The starting design is a nanobody directed at a TerB family tellurite resistance protein from Bacteroidales. Its interfaces are all computer models, and every effect on binding is predicted from them, not measured.

Target: MNVIFNKQEKYAIVSVLIKIMEADGIIDPHEVEFLDRVLVDLNISEQEMEIIQEYDFGQDTAIIRQLSVEKLKIAKQLFTNMAESDGYSDPRELEIINTLGAL

Starting nanobody: QVQLVESGGGLVQPGGSLRLSCAASGFTRFFVYRGWYRQAPGKQRELVARFDSRGITDYADSVKGRFTISGDNAKNTVYLQMNSLKPEDTAVYYCNAEKYGGLGGVELVDYWGQGTQVTVSS

Predicted starting complex, target first:
């Protein structure tokens, strides 16, 4: 990853990934594995996950809207990768991604 | 670390009602199951009621129609409403959650509360 996200940006990105992962009510091992790789790459601790779980989508959107073009491209790719991690895109996951894509 | 805390147990007459609560703290996302088990003296722990992440419920035959499991996501709390209680329902009731363990780990881990005593006697 050639771009450095600040703490708020990391938290918003991870918060959106959690929301995509939970969108259809099924917790899939492929999504868990993908999230784990992102958490390692972003250096997110278990204690930070307790903070991140409290972010709402409005808060996430506000932070993501202010990303630079390059950061936004990377974030959108992460969201798409999560939604496609089991080879299947659920409409509820796509709605989240489309909302953020309209930014 | 996830911690589970039960409350609401006690002594009740046959035909009475109790509501058990189980509050979760820590990182409380990605639960696969949440539910209640019970263990009477000299018996194995048995499932009472649970629901999965989609809200599909599973009840022991002995409690169907009398017990209702529900959740409040805002409070990270699971409830067991127990109606029409019988002496046979006397047991220690344990809250359970099953989730992927650790930071994004793929191994399913069970978490248990300490238990709350329910006693039904005339």
């Amino acid at each position: 990853m050639n771009v450095i996200f600040n703490k708020q940006e990391k938290y918003a990105i991870v918060s959106v990934l959690i929301k995509i992962m939970e969108a259809d009510g099924i917790i899939d091992p492929h999504e868990v594995e993908f999230l784990d790789r992102v958490l390692v790459d972003l250096n997110i601790s278990e204690q930070e996950m307790e903070i991140i779980q409290e972010y709402d989508f409005g808060q996430d959107t506000a932070i993501i809207r202010q990303l630079s073009v390059e950061k936004l491209k990377i974030a959108k790719q992460l969201f798409t990768n999560m939604a496609e991690s089991d080879g299947y895109s659920d409409p509820r996951e796509l709605e989240i991604i489309n909302t953020l894509g309209a930014l | 670390q996830v911690q589970l805390v039960e409350s609401g147990g006690g002594l009740v007459q046959p035909g009475g009602s109790l509501r058990l609560s189980c509050a979760a703290s820590g990182f409380t996302r990605f639960f696969v199951y949440r539910g209640w088990y019970r263990q009477a003296p000299g018996k194995q722990r048995e499932l009472v009621a649970r629901f999965d992440s989609r809200g599909i419920t599973d009840y022991a035959d002995s409690v169907k129609g009398r017990f209702t499991i529900s959740g409040d996501n805002a409070k990270n709390t699971v409830y067991l409403q127990m109606n029409s209680l019988k002496p046979e329902d006397t047991a220690v009731y344990y809250c359970n959650a099953e989730k992927y363990g650790g930071l994004g780990g793929v191994e399913l881990v069970d978490y248990w509360g300490q238990g709350t005593q329910v006693t039904v006697s005339s």

Numbering runs sequentially along each chain. In the nanobody's CDR1 loop, Phe30 lies against the target's Ile18, Met21, Glu22, Ile27 and Leu35, while Arg29 forms a salt bridge with Glu22. CDR2 touches the target loop at Gly25, and CDR3 reaches helical residues including Val32, Leu39 and Glu46. This design is the first lead, and each mutant is built from and compared with the current lead.

## Mutant 1

With glutamine in place of Ser53, isoleucine in place of Tyr100 and threonine in place of Gly104, the modelled binder seems no different in strength. The nanobody's new glutamine shifts a hydrogen bond from the target's Gly25 backbone to Ile27. Ile100 keeps tyrosine's contacts and adds Pro29, while Thr104 only grazes the target. The lead stays.

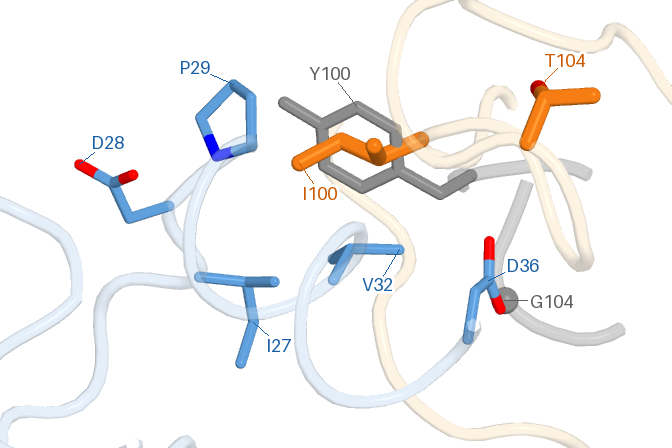
Isoleucine in place of Tyr100 and threonine in place of Gly104 near target Ile27, Pro29, Val32 and Asp36, with old side chains gray, new ones orange and target residues blue. Throughout, dashed lines are the polar contacts of just the one model drawn; the description keeps to bonds found in a majority of the models.

## Mutant 2

For valine in place of Gly102, the predicted verdict is a greatly improved binder. Glycine made no steady contact, whereas valine packs against the target's Glu46 and Met49, probably covering exposed nonpolar surface. The nanobody's Leu103 also gains a backbone hydrogen bond to target Asp36, though its Phe27 leaves Ile18. This becomes the current lead.

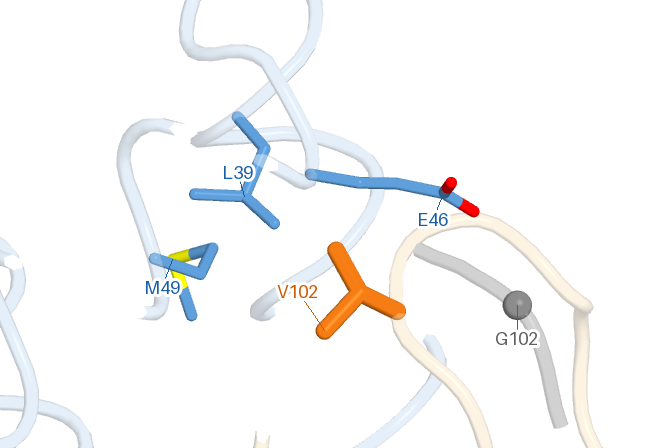
Valine in place of Gly102, beside target Leu39, Glu46 and Met49.

## Mutant 3

Alanine in place of Gly26 and isoleucine in place of Val102 make predicted binding much weaker. No reliable pose emerges. Gly26 hydrogen-bonded to the target's Gln53 and may need its backbone freedom, or isoleucine may crowd Met49. Neither mutation is kept.

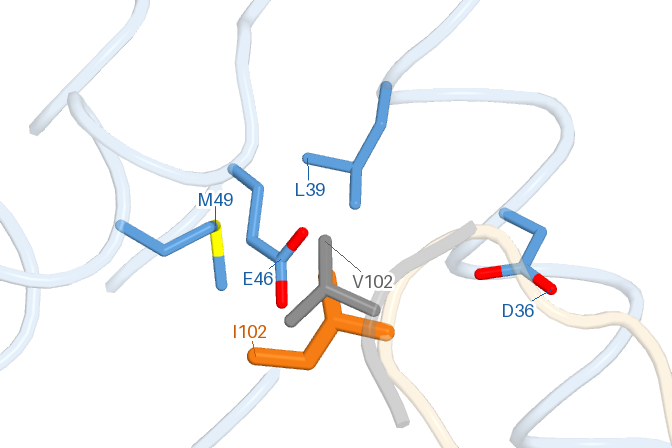
Isoleucine in place of Val102, near target Leu39, Glu46 and Met49.

## Mutant 4

Leucines in place of Phe27, Arg29 and Ser53 give a seemingly much weaker binder in the model. Its placement is uncertain. Leucine's side chain can supply neither the salt bridge to target Glu22 nor a hydrogen bond to Gly25, but the three effects cannot be separated.

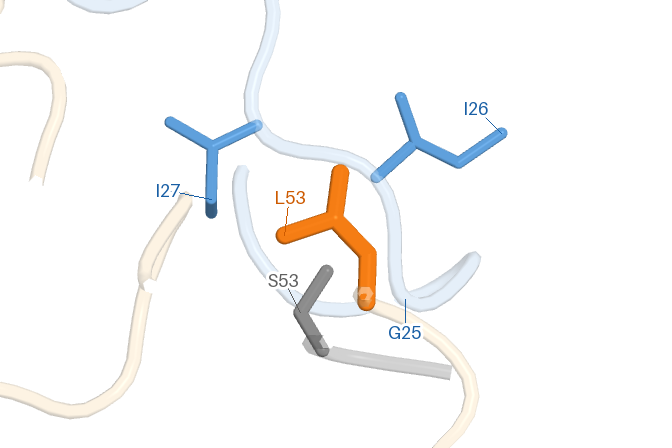
Leucine in place of Ser53, laid onto the earlier pose beside target Gly25, Ile26 and Ile27.

## Mutant 5

Tyrosine in place of Arg29 is predicted to impair the binder greatly. The ring packs on the target's Ile18, Glu22 and Gln53, but the salt bridge and the hydrogen bond to Gln53's backbone disappear. Packing apparently cannot replace these polar links, so arginine stays.

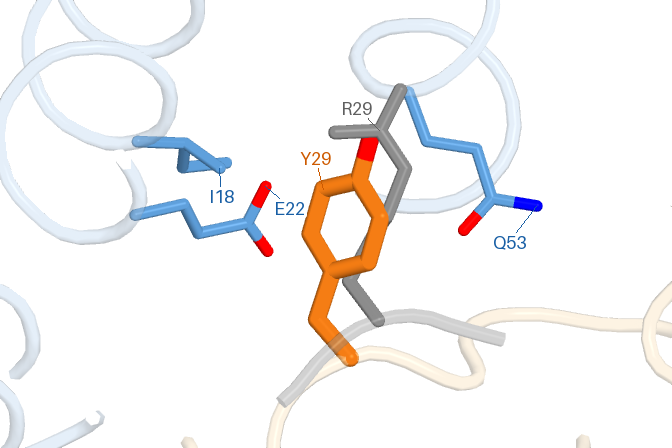
Tyrosine in place of Arg29, with target Ile18, Glu22 and Gln53.

## Mutant 6

Glutamate in place of Ser53 and alanine in place of Val106 make predicted binding stronger. Glu53 trades the hydrogen bond to target Gly25 for packing on Ile26. In the lead, Val106 touched only the target's Pro29; alanine also reaches Val32 and Glu33, perhaps because it lets the loop settle closer. The nanobody's Tyr100 gains Pro29 too. Both mutations carry forward.

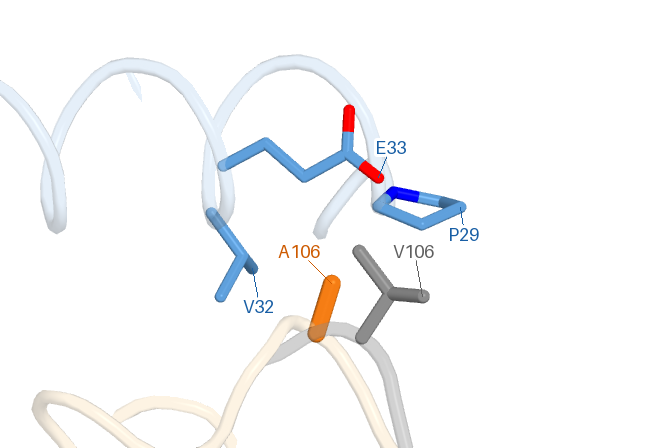
Alanine in place of Val106, beside target Pro29, Val32 and Glu33.

## Mutant 7

Modelled with alanine in place of Gly26, asparagine in place of Arg29 and tryptophan in place of Arg54, the nanobody seems a much weaker binder. It finds no convincing pose. Uncharged asparagine cannot form the salt bridge to target Glu22, though disturbed contacts with Gln53 or Ile26 could also contribute.

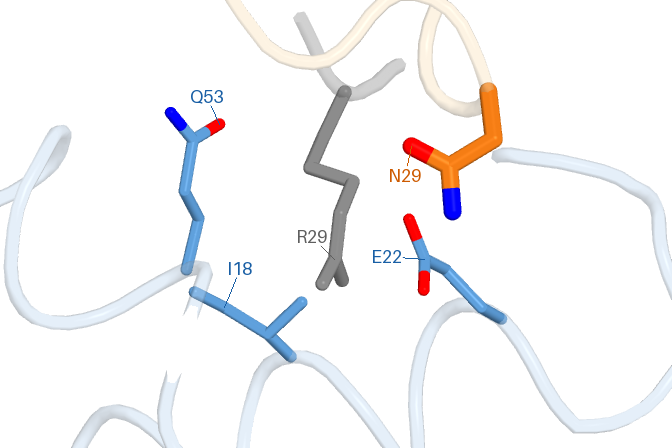
Asparagine in place of Arg29, laid onto the earlier pose near target Ile18, Glu22 and Gln53.

## Mutant 8

For glutamate in place of Gly101, asparagine in place of Gly104 and arginine in place of Gly105, the computed verdict is an improved binder. The contacts do not explain it. Glu101 sits near the like-charged target Glu46, and positions 104 and 105 exchange backbone hydrogen bonds to Asp36 for glancing contact. Replacing glycines might stiffen the loop. All three join the current lead.

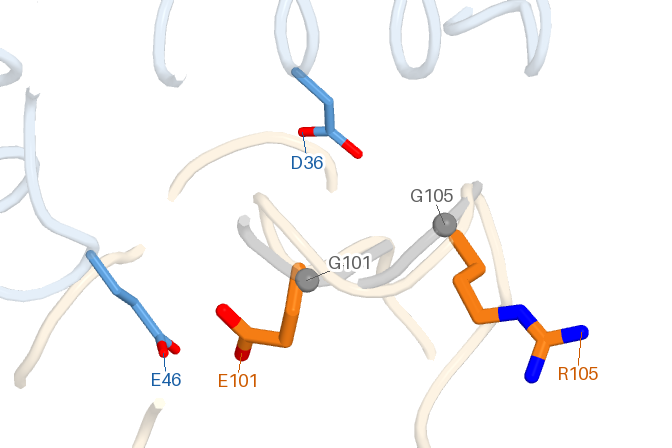
Glutamate in place of Gly101 and arginine in place of Gly105, near target Asp36 and Glu46.

## Mutant 9

Asparagine in place of Arg29, serine in place of Glu53 and arginine in place of Ala106 make predicted binding much weaker. The model cannot place this mutant confidently. It gives up the charge that paired with target Glu22 and puts a long side chain where alanine fitted against Pro29, Val32 and Glu33. The lead stands.

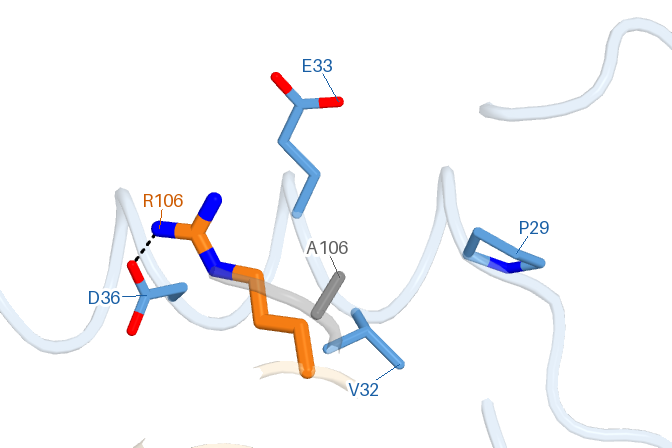
Arginine in place of Ala106, near target Pro29, Val32, Glu33 and Asp36.

## Mutant 10

With phenylalanine in place of Arg29 and isoleucine in place of Arg54, the modelled binder seems much weaker. No dependable pose results. Losing the salt bridge to target Glu22 may suffice, as with tyrosine, although the residue packing on Ile26 changes too.

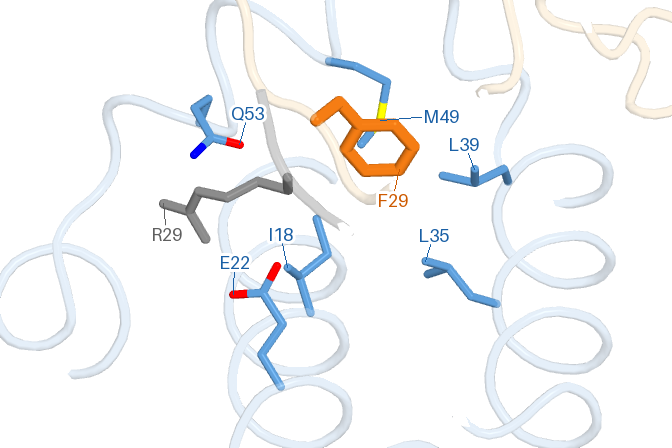
Phenylalanine in place of Arg29, with target Ile18, Glu22 and Gln53 among its surroundings.

## Mutant 11

Serine in place of Glu53, leucine in place of Val102 and valine in place of Ala106 yield a predicted verdict of greatly impaired. Ser53 returns to the target's Gly25, leaving Ile26 and Ile27. Leu102 abandons Glu46 and Met49 for Val32 and Asp36, and Val106 trades Pro29 for Asp36. CDR3 appears to have slid, and none of these is kept.

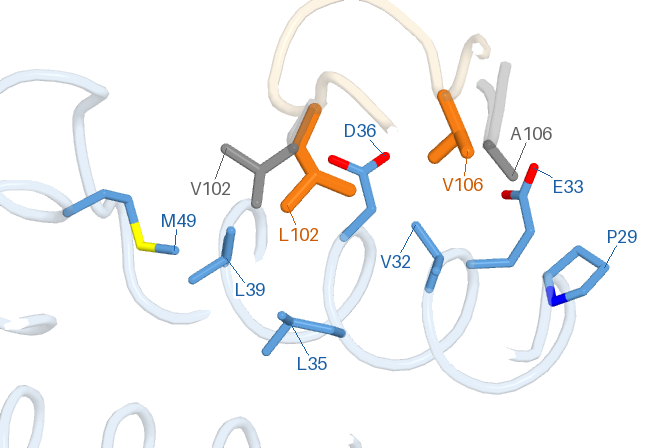
Leucine in place of Val102 and valine in place of Ala106, near target Pro29, Val32, Asp36, Leu39 and Met49.

## Mutant 12

Aspartate in place of Phe30 makes predicted binding much weaker. No trustworthy pose remains. The ring covered the target's largely hydrophobic patch of Ile18, Met21, Ile27 and Leu35. A short, charged side chain probably pays heavily for shedding water there, especially beside the acidic Glu22.

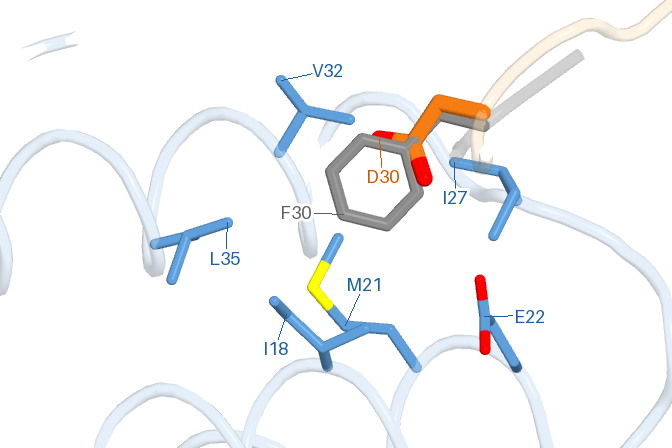
Aspartate in place of Phe30, laid onto the earlier pose among target Ile18, Met21, Glu22, Ile27 and Leu35.

## Mutant 13

With only valine in place of Ala106, the modelled binder seems much weaker. Valine again trades target Pro29 for Asp36, and the nanobody's Val102 loses Glu46 and Met49. Its extra bulk apparently displaces the loop, undoing packing several residues away. Alanine stays.

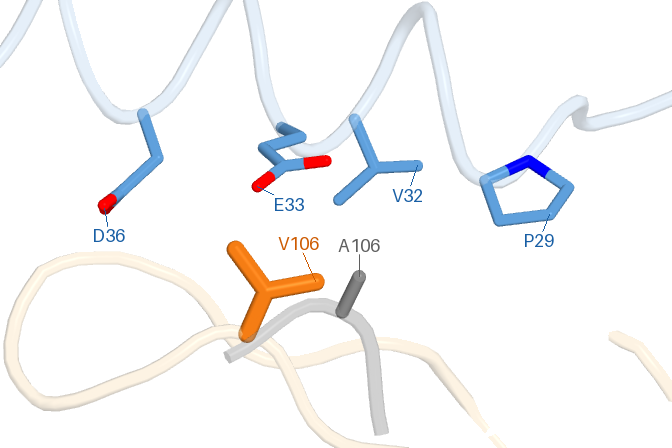
Valine in place of Ala106, beside target Pro29, Val32, Glu33 and Asp36.

## Mutant 14

For aspartate in place of Glu53 and valine in place of Ala106, the predicted verdict is a greatly impaired binder. Aspartate keeps glutamate's contacts with target Ile26 and Ile27, while CDR3 shifts just as it does with valine alone. Valine is therefore the likelier cause.

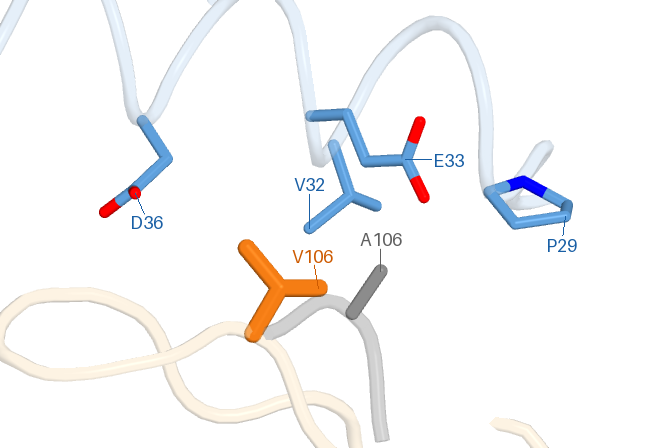
This mutant's valine in place of Ala106, with target Pro29, Val32, Glu33 and Asp36.

## Mutant 15

Tyrosine in place of Phe30 and lysine in place of Tyr100 make predicted binding much weaker. The pose is unresolved. One adds a hydroxyl at the target's Ile18 and Leu35 patch, and the other a charge against Ile27, Pro29 and Val32. Either could be costly on nonpolar surface.

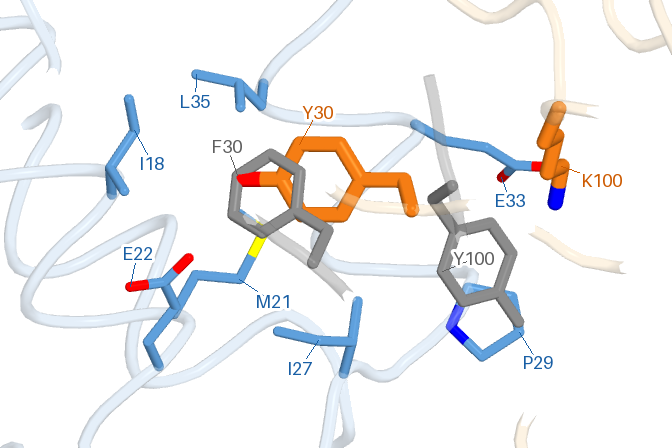
Tyrosine in place of Phe30 and lysine in place of Tyr100, near target Ile18, Met21, Ile27, Pro29 and Leu35.

## Mutant 16

Modelled with arginine in place of Gly26, valine in place of Phe30 and isoleucine in place of Leu103, the binder seems much weaker. It lacks a credible pose. Valine probably underfills the ring's site, but the other mutations alter residues that held target Gln53, Asp36 and Leu39, so the cause is open.

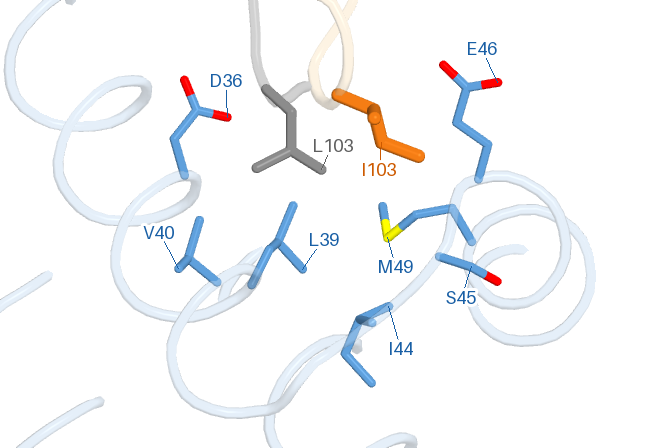
Isoleucine in place of Leu103, near target Asp36, Leu39 and Val40.

## Mutant 17

Arginine in place of Tyr100 is predicted to impair the binder greatly. The model settles on no firm pose. Tyrosine lay on the target's Ile27, Pro29 and Val32, where isoleucine also packed in mutant 1, suggesting that this spot needs nonpolar bulk and tolerates charge poorly.

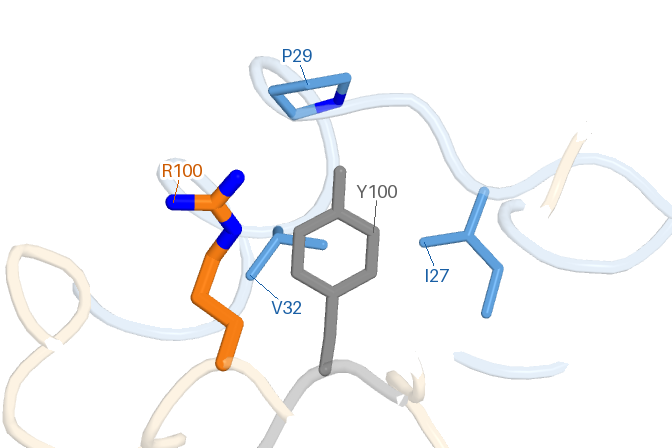
Arginine in place of Tyr100, beside target Ile27, Pro29 and Val32.

## What the predictions favor

The best design is mutant 8, which carries Glu53, Glu101, Val102, Asn104, Arg105 and Ala106. It has a confidently modelled interface and is predicted to bind far better than the start.

Final nanobody: QVQLVESGGGLVQPGGSLRLSCAASGFTRFFVYRGWYRQAPGKQRELVARFDERGITDYADSVKGRFTISGDNAKNTVYLQMNSLKPEDTAVYYCNAEKYEVLNRAELVDYWGQGTQVTVSS

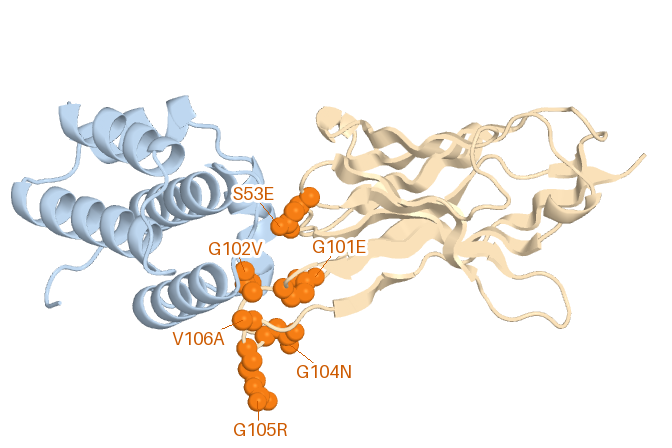
The final complex, with the target pale blue, the nanobody pale orange and side chains that differ from the start as orange spheres.

In CDR1, the predictions favor phenylalanine at position 30 on the target's hydrophobic patch, arginine at 29 to pair with Glu22, and backbone hydrogen bonds from positions 26 and 28 to Gln53. In CDR3, they favor nonpolar bulk at 100 against target Ile27, Pro29 and Val32, valine at 102 against Leu39, Glu46 and Met49, leucine at 103 against Asp36 and Leu39, and a small alanine at 106. The nanobody's Glu53, Glu101, Asn104 and Arg105 are supported only in combination.

The predictions argue against removing the positive charge at binder position 29, introducing charge at 30 or 100, and enlarging 106. Although this face of the target is rich in acidic residues, its nonpolar patches appear to need closely fitting, uncharged side chains.